Designing a minibinder against an actinomycete GntR family transcriptional regulator

The site on this GntR family regulator from Actinomycetes posed a mixed chemical problem: a binder had to cover nonpolar side chains on several helices while accommodating the charged residues and loop backbone beside them.

Target sequence: MKEQQLLVAEIVPFLLSRGYGPNERAPSERELAERFGVSRPQVREALSVLEALRLIERRPKSGIYMTTESASIEALRLFAEIGVPLSGDLVGEIVEVRRIQEVEAIRLASRRHTEENLETLRGCLAEWTDALTDPARIAELDRAFHCGIVRAAQNSVLLSLVDLFFLMTKRRRVFYFSDPARCRQSLAEHQQILDALVDRDEEAAVRRLDKHLSSATKYWEYLLNGSPSTPDGSRPS

Starting binder, 79 residues: GRRDDDDDDDEEQEEVLEKLKELVLLLLSIKESGKPPTKEELHRIFELMGYIFEKQPEWVPTVLRMFVNSIGPSLFSSQ

At the start, binder helix 1 lay along the target's N-terminal helix, helix 2 met the region around target F79 and I82, and helix 3 reached from target L16 across L55 to L78. The structures and the shifts in binding both came from computer predictions for each variant, and neither was measured.

The first variant, L20→Q + K21→Y + L28→I, altered helix 1. Binder L20 had rested on target V12, P13 and L16, K21 had touched target A9 and formed a salt bridge with E10, and L28 had met target Q5 and V8. It was predicted to bind worse and was dropped. The binder could no longer be placed reliably. A polar amide in a nonpolar patch or the missing positive charge may have been responsible.

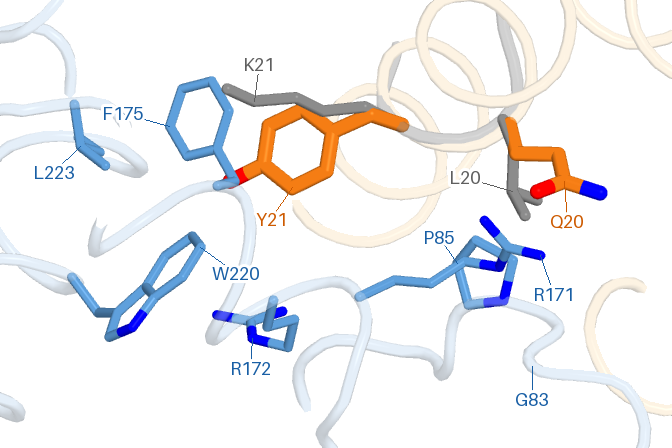
K21→Y and L20→Q near target R171, F175 and W220, with the old binder overlaid on the new pose, old side chains gray, new ones orange and target residues blue. Only one of the repeated predictions is pictured each time, with dashes for its possible hydrogen bonds; the text goes by what most predictions agree on, which may be fewer bonds.

T62→H replaced a helix 3 threonine that lay against target L16 and L55. Predicted affinity rose, making this the running best. Histidine kept both contacts and reached target M66, while the binder's own M66 gained target V12. The larger ring probably covered this patch more fully.

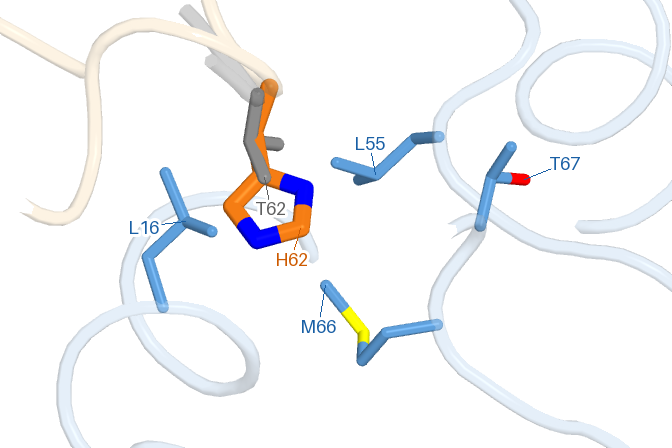
T62→H with target L16, L55, M66 and T67.

K21→V changed the helix 1 lysine that lay over target A9 and paired with E10. Predicted affinity fell sharply, and lysine stayed. No dependable binding pose emerged. This change came alone, suggesting that the position needed lysine's charge or reach, both of which valine lacks.

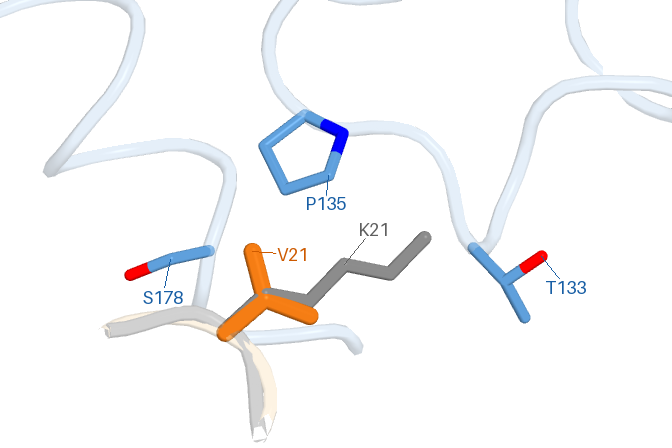
K21→V near target T133, P135 and S178, with the old binder overlaid on the new pose.

Further along helix 1, E32→V replaced a glutamate that formed a salt bridge with target K2 and a hydrogen bond with Q5. The variant underperformed in silico and was set aside. Valine only grazed target Q5, and the lost polar interactions apparently outweighed a contact gained between binder F53 and target F79.

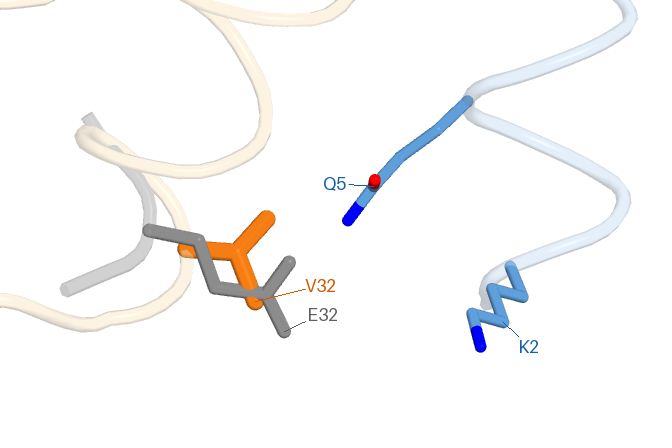
E32→V with target K2 and Q5.

Q56→R + M66→L changed a binder loop residue with no lasting target contact and a helix 3 methionine seated on target V12, L53 and L55. Predicted binding was about the same, so neither change was kept. Arginine brushed target L16, leucine retained only target L53, and binder N69 gained a hydrogen bond to that residue's backbone. Small gains and losses may have cancelled.

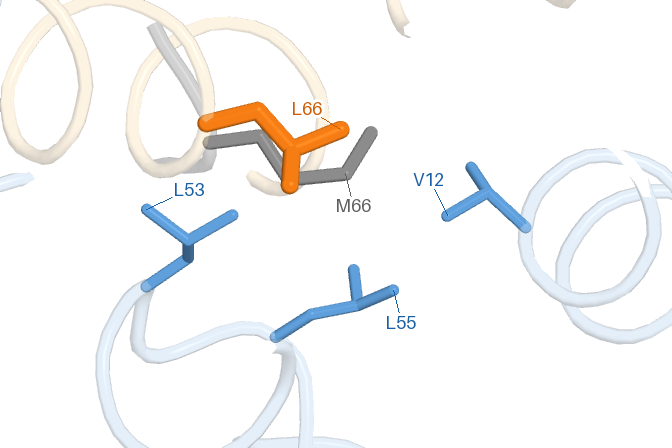
M66→L with target V12, L53 and L55.

K21→M + E32→L + M49→W replaced the salt-bridge partners of target E10 and K2, along with a helix 2 methionine touching target F79. The combination was predicted to diminish binding greatly and was discarded. Its placement was too uncertain to assign contacts. Losing both charge pairs was a plausible cause, given the earlier single changes, while tryptophan's share remained unknown.

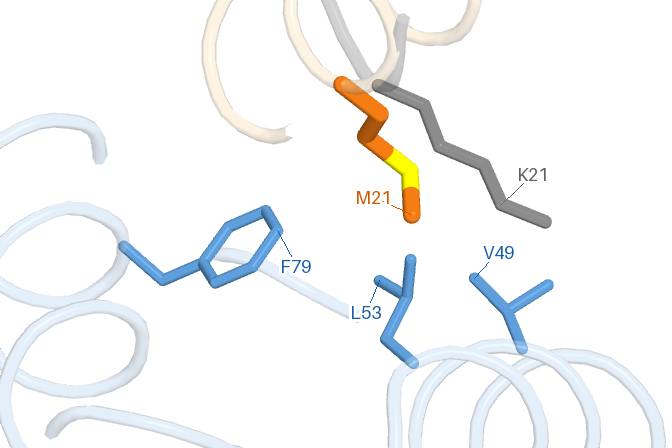
K21→M near target V49, L53 and F79, with the old binder overlaid on the new pose.

L17→I + L28→V + R65→E spanned helices 1 and 3. Binder L17 had touched target P13, L28 had met target Q5 and V8, and R65 had hydrogen-bonded to the backbone of target R54, T67 and E69. Predicted affinity held roughly level, and the running best stood. Isoleucine stayed on target P13, valine met target Q5 and V49, and glutamate hydrogen-bonded to the backbone and side chain of target S72. Those bonds may have compensated for arginine's, as may added contacts from binder K21 and F53.

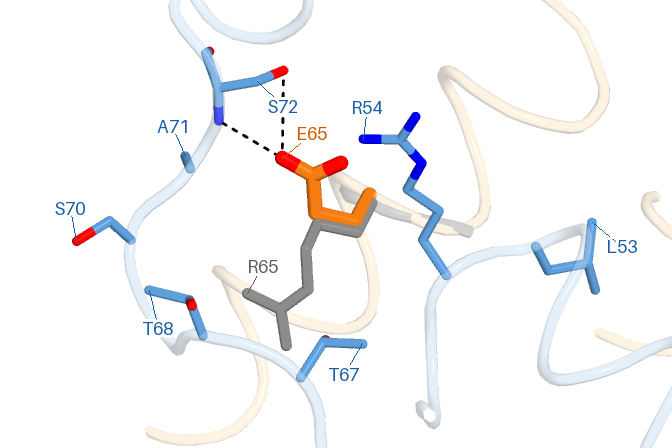
R65→E with target R54, T67 and S72.

In L17→D + W59→Y + N69→H, the helix 1 leucine had touched target P13. On helix 3, W59 had lain against target L16 and hydrogen-bonded to its backbone, and N69 had met target L53 and R54. The variant outperformed the running best in silico, and all three changes were carried forward. Each new residue kept its packing partners, but tyrosine's hydrogen bond went to the backbone of target S17, and binder K21 gained target P13. The fit around this target helix may have improved, though no single change could be credited.

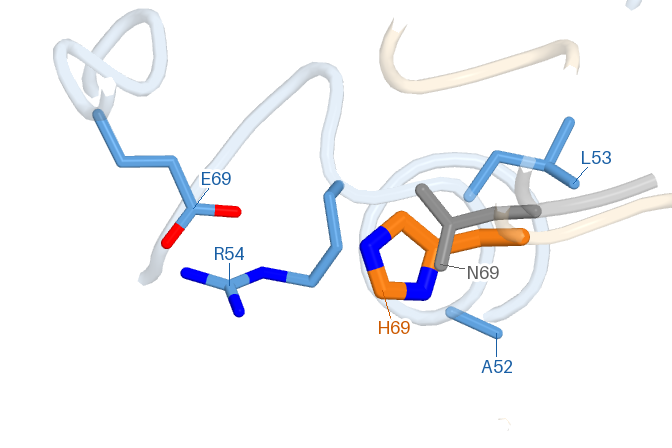
N69→H with target A52, L53, R54 and E69.

On helix 2, F46→I exchanged a ring that spanned target F79, I82 and V84 for a smaller, branched side chain. Predicted binding hardly moved, and phenylalanine was retained. Isoleucine reached only target I82, and binder K21 lost target P13. The ring's broader coverage appeared to be dispensable.

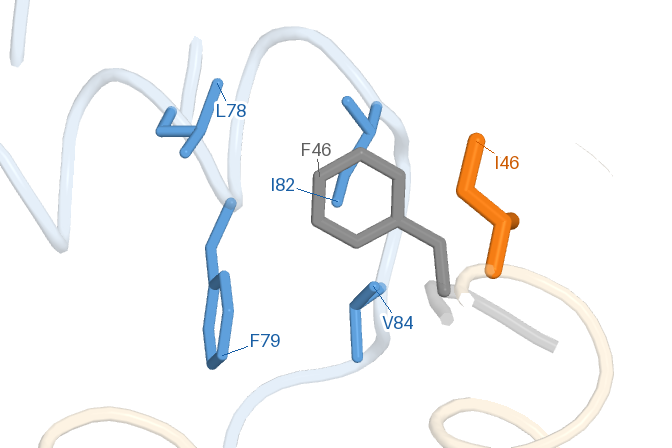
F46→I with target L78, F79, I82 and V84.

F67→Y added a hydroxyl to the helix 3 ring resting on target L78 and F79. This variant was predicted to bind worse and went no further. Tyrosine held target L78 but lost F79. A hydroxyl is costly to bury without a hydrogen-bond partner, which may explain the poorer match to this nonpolar patch.

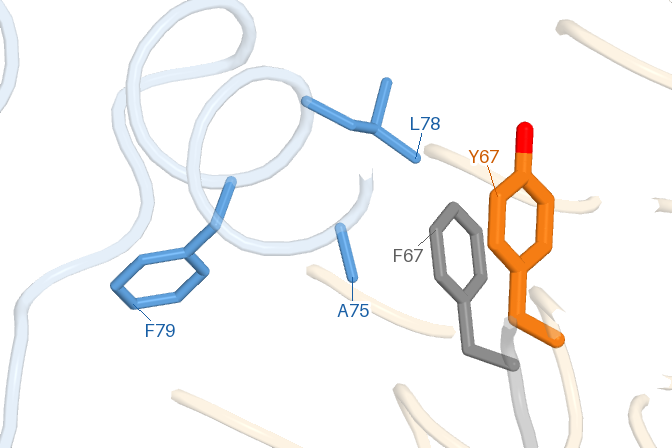
F67→Y with target A75, L78 and F79.

M66→F revisited the binder methionine lying across target V12, L53 and L55. Predicted affinity fell, so methionine remained. Phenylalanine touched only target L53, which binder K31 now also reached. Leucine had shed the same contacts without a net penalty, albeit alongside Q56→R, so the ring's bulk and rigidity were a likelier cause than the lost contacts alone.

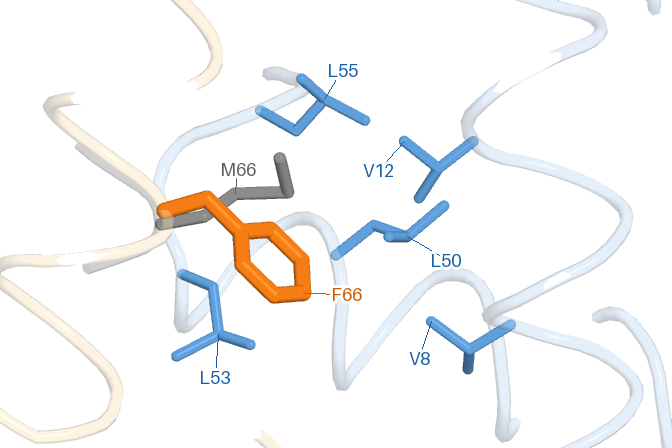
M66→F with target V8, V12, L50, L53 and L55.

L28→D + M49→D + R65→M involved all three helices. Binder L28 had contacted target Q5 and V8, M49 had met target F79, and R65 had bonded to the backbone of target R54, T67 and E69. The variant underperformed by a wide margin in silico and was rejected. It had no trustworthy pose. Carboxylates beside nonpolar residues and the removal of arginine's hydrogen-bond donors could each have contributed.

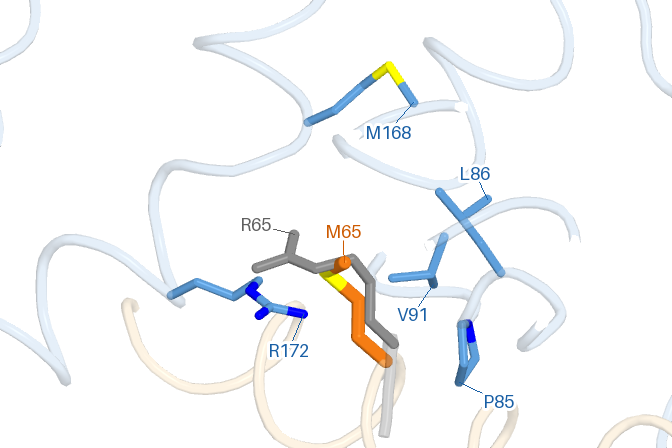
R65→M near target P85, L86 and M168, with the old binder overlaid on the new pose.

L75→I moved the branch point of a helix 3 side chain that only skimmed target L78. The change was predicted to boost binding and joined the running best. Isoleucine settled against target L78. Elsewhere, binder K31 gained target L53, binder L42 gained target I82, and binder L64 traded target F79 for A75. The new shape seemed to fit more closely and may have subtly reseated the binder.

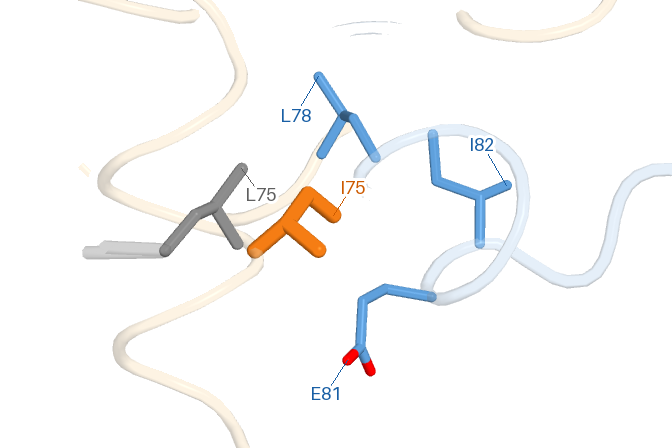
L75→I with target L78, E81 and I82.

H43→R + I71→V + P73→E changed one residue on helix 2 and two on helix 3, of which only I71 had a consistent partner, target L78. The set was predicted to diminish binding and was not adopted. None of the new residues held on to the target. Other contacts shifted too, with binder L42 losing target I82 and binder M49 gaining target F79. Valine may have been too short to reach target L78, but its effect was not isolated.

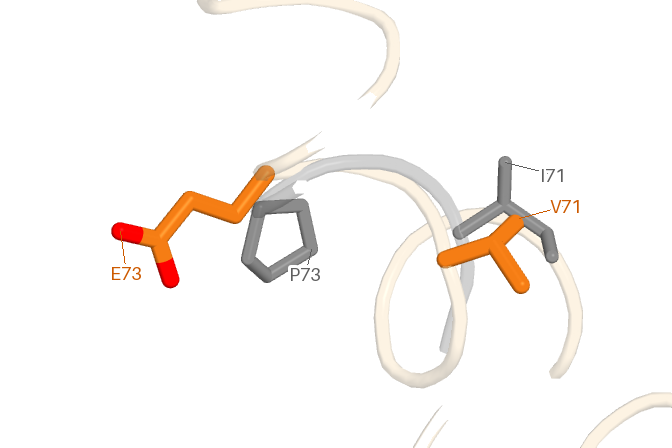
I71→V and P73→E, with the old binder overlaid on the new pose and no target residue near enough to draw.

E41→Q + F76→R changed a helix 2 glutamate with no regular target partner and a helix 3 ring lying on target R77, L78 and E81. The variant was predicted to bind better and became the running best. Glutamine likewise had no partner, arginine made only glancing contact with target L78 and E81, and binder R65 gained a hydrogen bond to the side chain of target T67. The local contacts did not explain the gain. One possibility was that a less negative binder suited the site's glutamates.

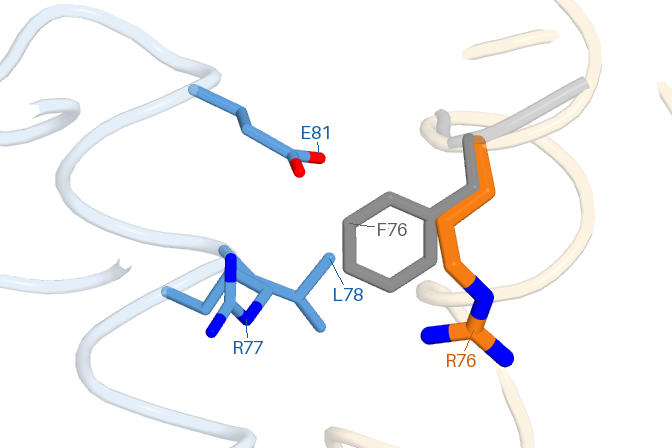
F76→R with target R77, L78 and E81.

R65→Y replaced the helix 3 arginine that lay along target R54, T67 and E69, bonding to their backbone and to the threonine's side chain. Predicted affinity fell steeply, and arginine was kept. The binder's position became uncertain. Since the variant with glutamate here had held level, positive charge was probably not the whole explanation. A rigid ring may have been unable to reach the hydrogen-bond partners available to flexible polar side chains.

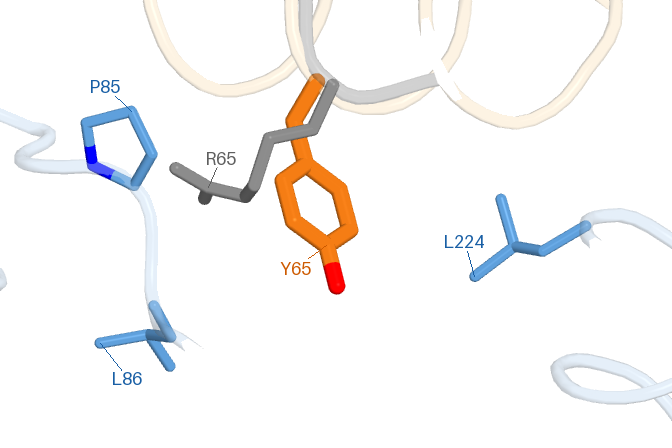
R65→Y near target P85, L86 and L224, with the old binder overlaid on the new pose.

The overall best design carried L17→D + E41→Q + W59→Y + T62→H + N69→H + L75→I + F76→R. It was predicted to bind far better than the start, with a confidently modelled interface.

Final sequence: GRRDDDDDDDEEQEEVDEKLKELVLLLLSIKESGKPPTKEQLHRIFELMGYIFEKQPEYVPHVLRMFVHSIGPSIRSSQ

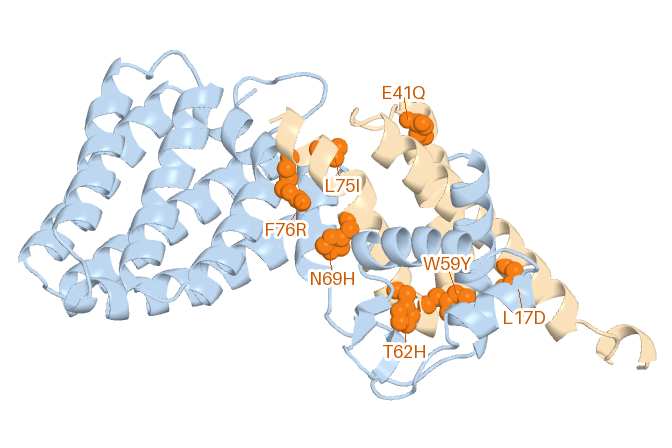
The whole final complex, with the target pale blue, the binder pale orange and side chains that differ from the start as orange spheres.

Overall, the predictions favored a nonpolar interface flanked by specific polar contacts. On binder helix 1, L20, V24, L25 and L28 covered the target's N-terminal helix, with lysine at 21 paired to target E10 and glutamate at 32 bonded to target Q5. On helix 3, they favored histidine at 62, flexible methionine at 66, phenylalanine at 67 against target L78 and F79, isoleucine at 75, and a flexible hydrogen-bonding residue such as arginine at 65. Binder D17, Y59 and H69 were supported only as a group, as were Q41 and R76, while position 46 accepted a smaller nonpolar residue.

The predictions argued against uncharged replacements at binder positions 21 and 32, tyrosine at 65 or 67, and phenylalanine at 66. More tentatively, because these changes came with others, they also disfavored glutamine at 20, aspartate at 28 or 49, and a shorter side chain at 71.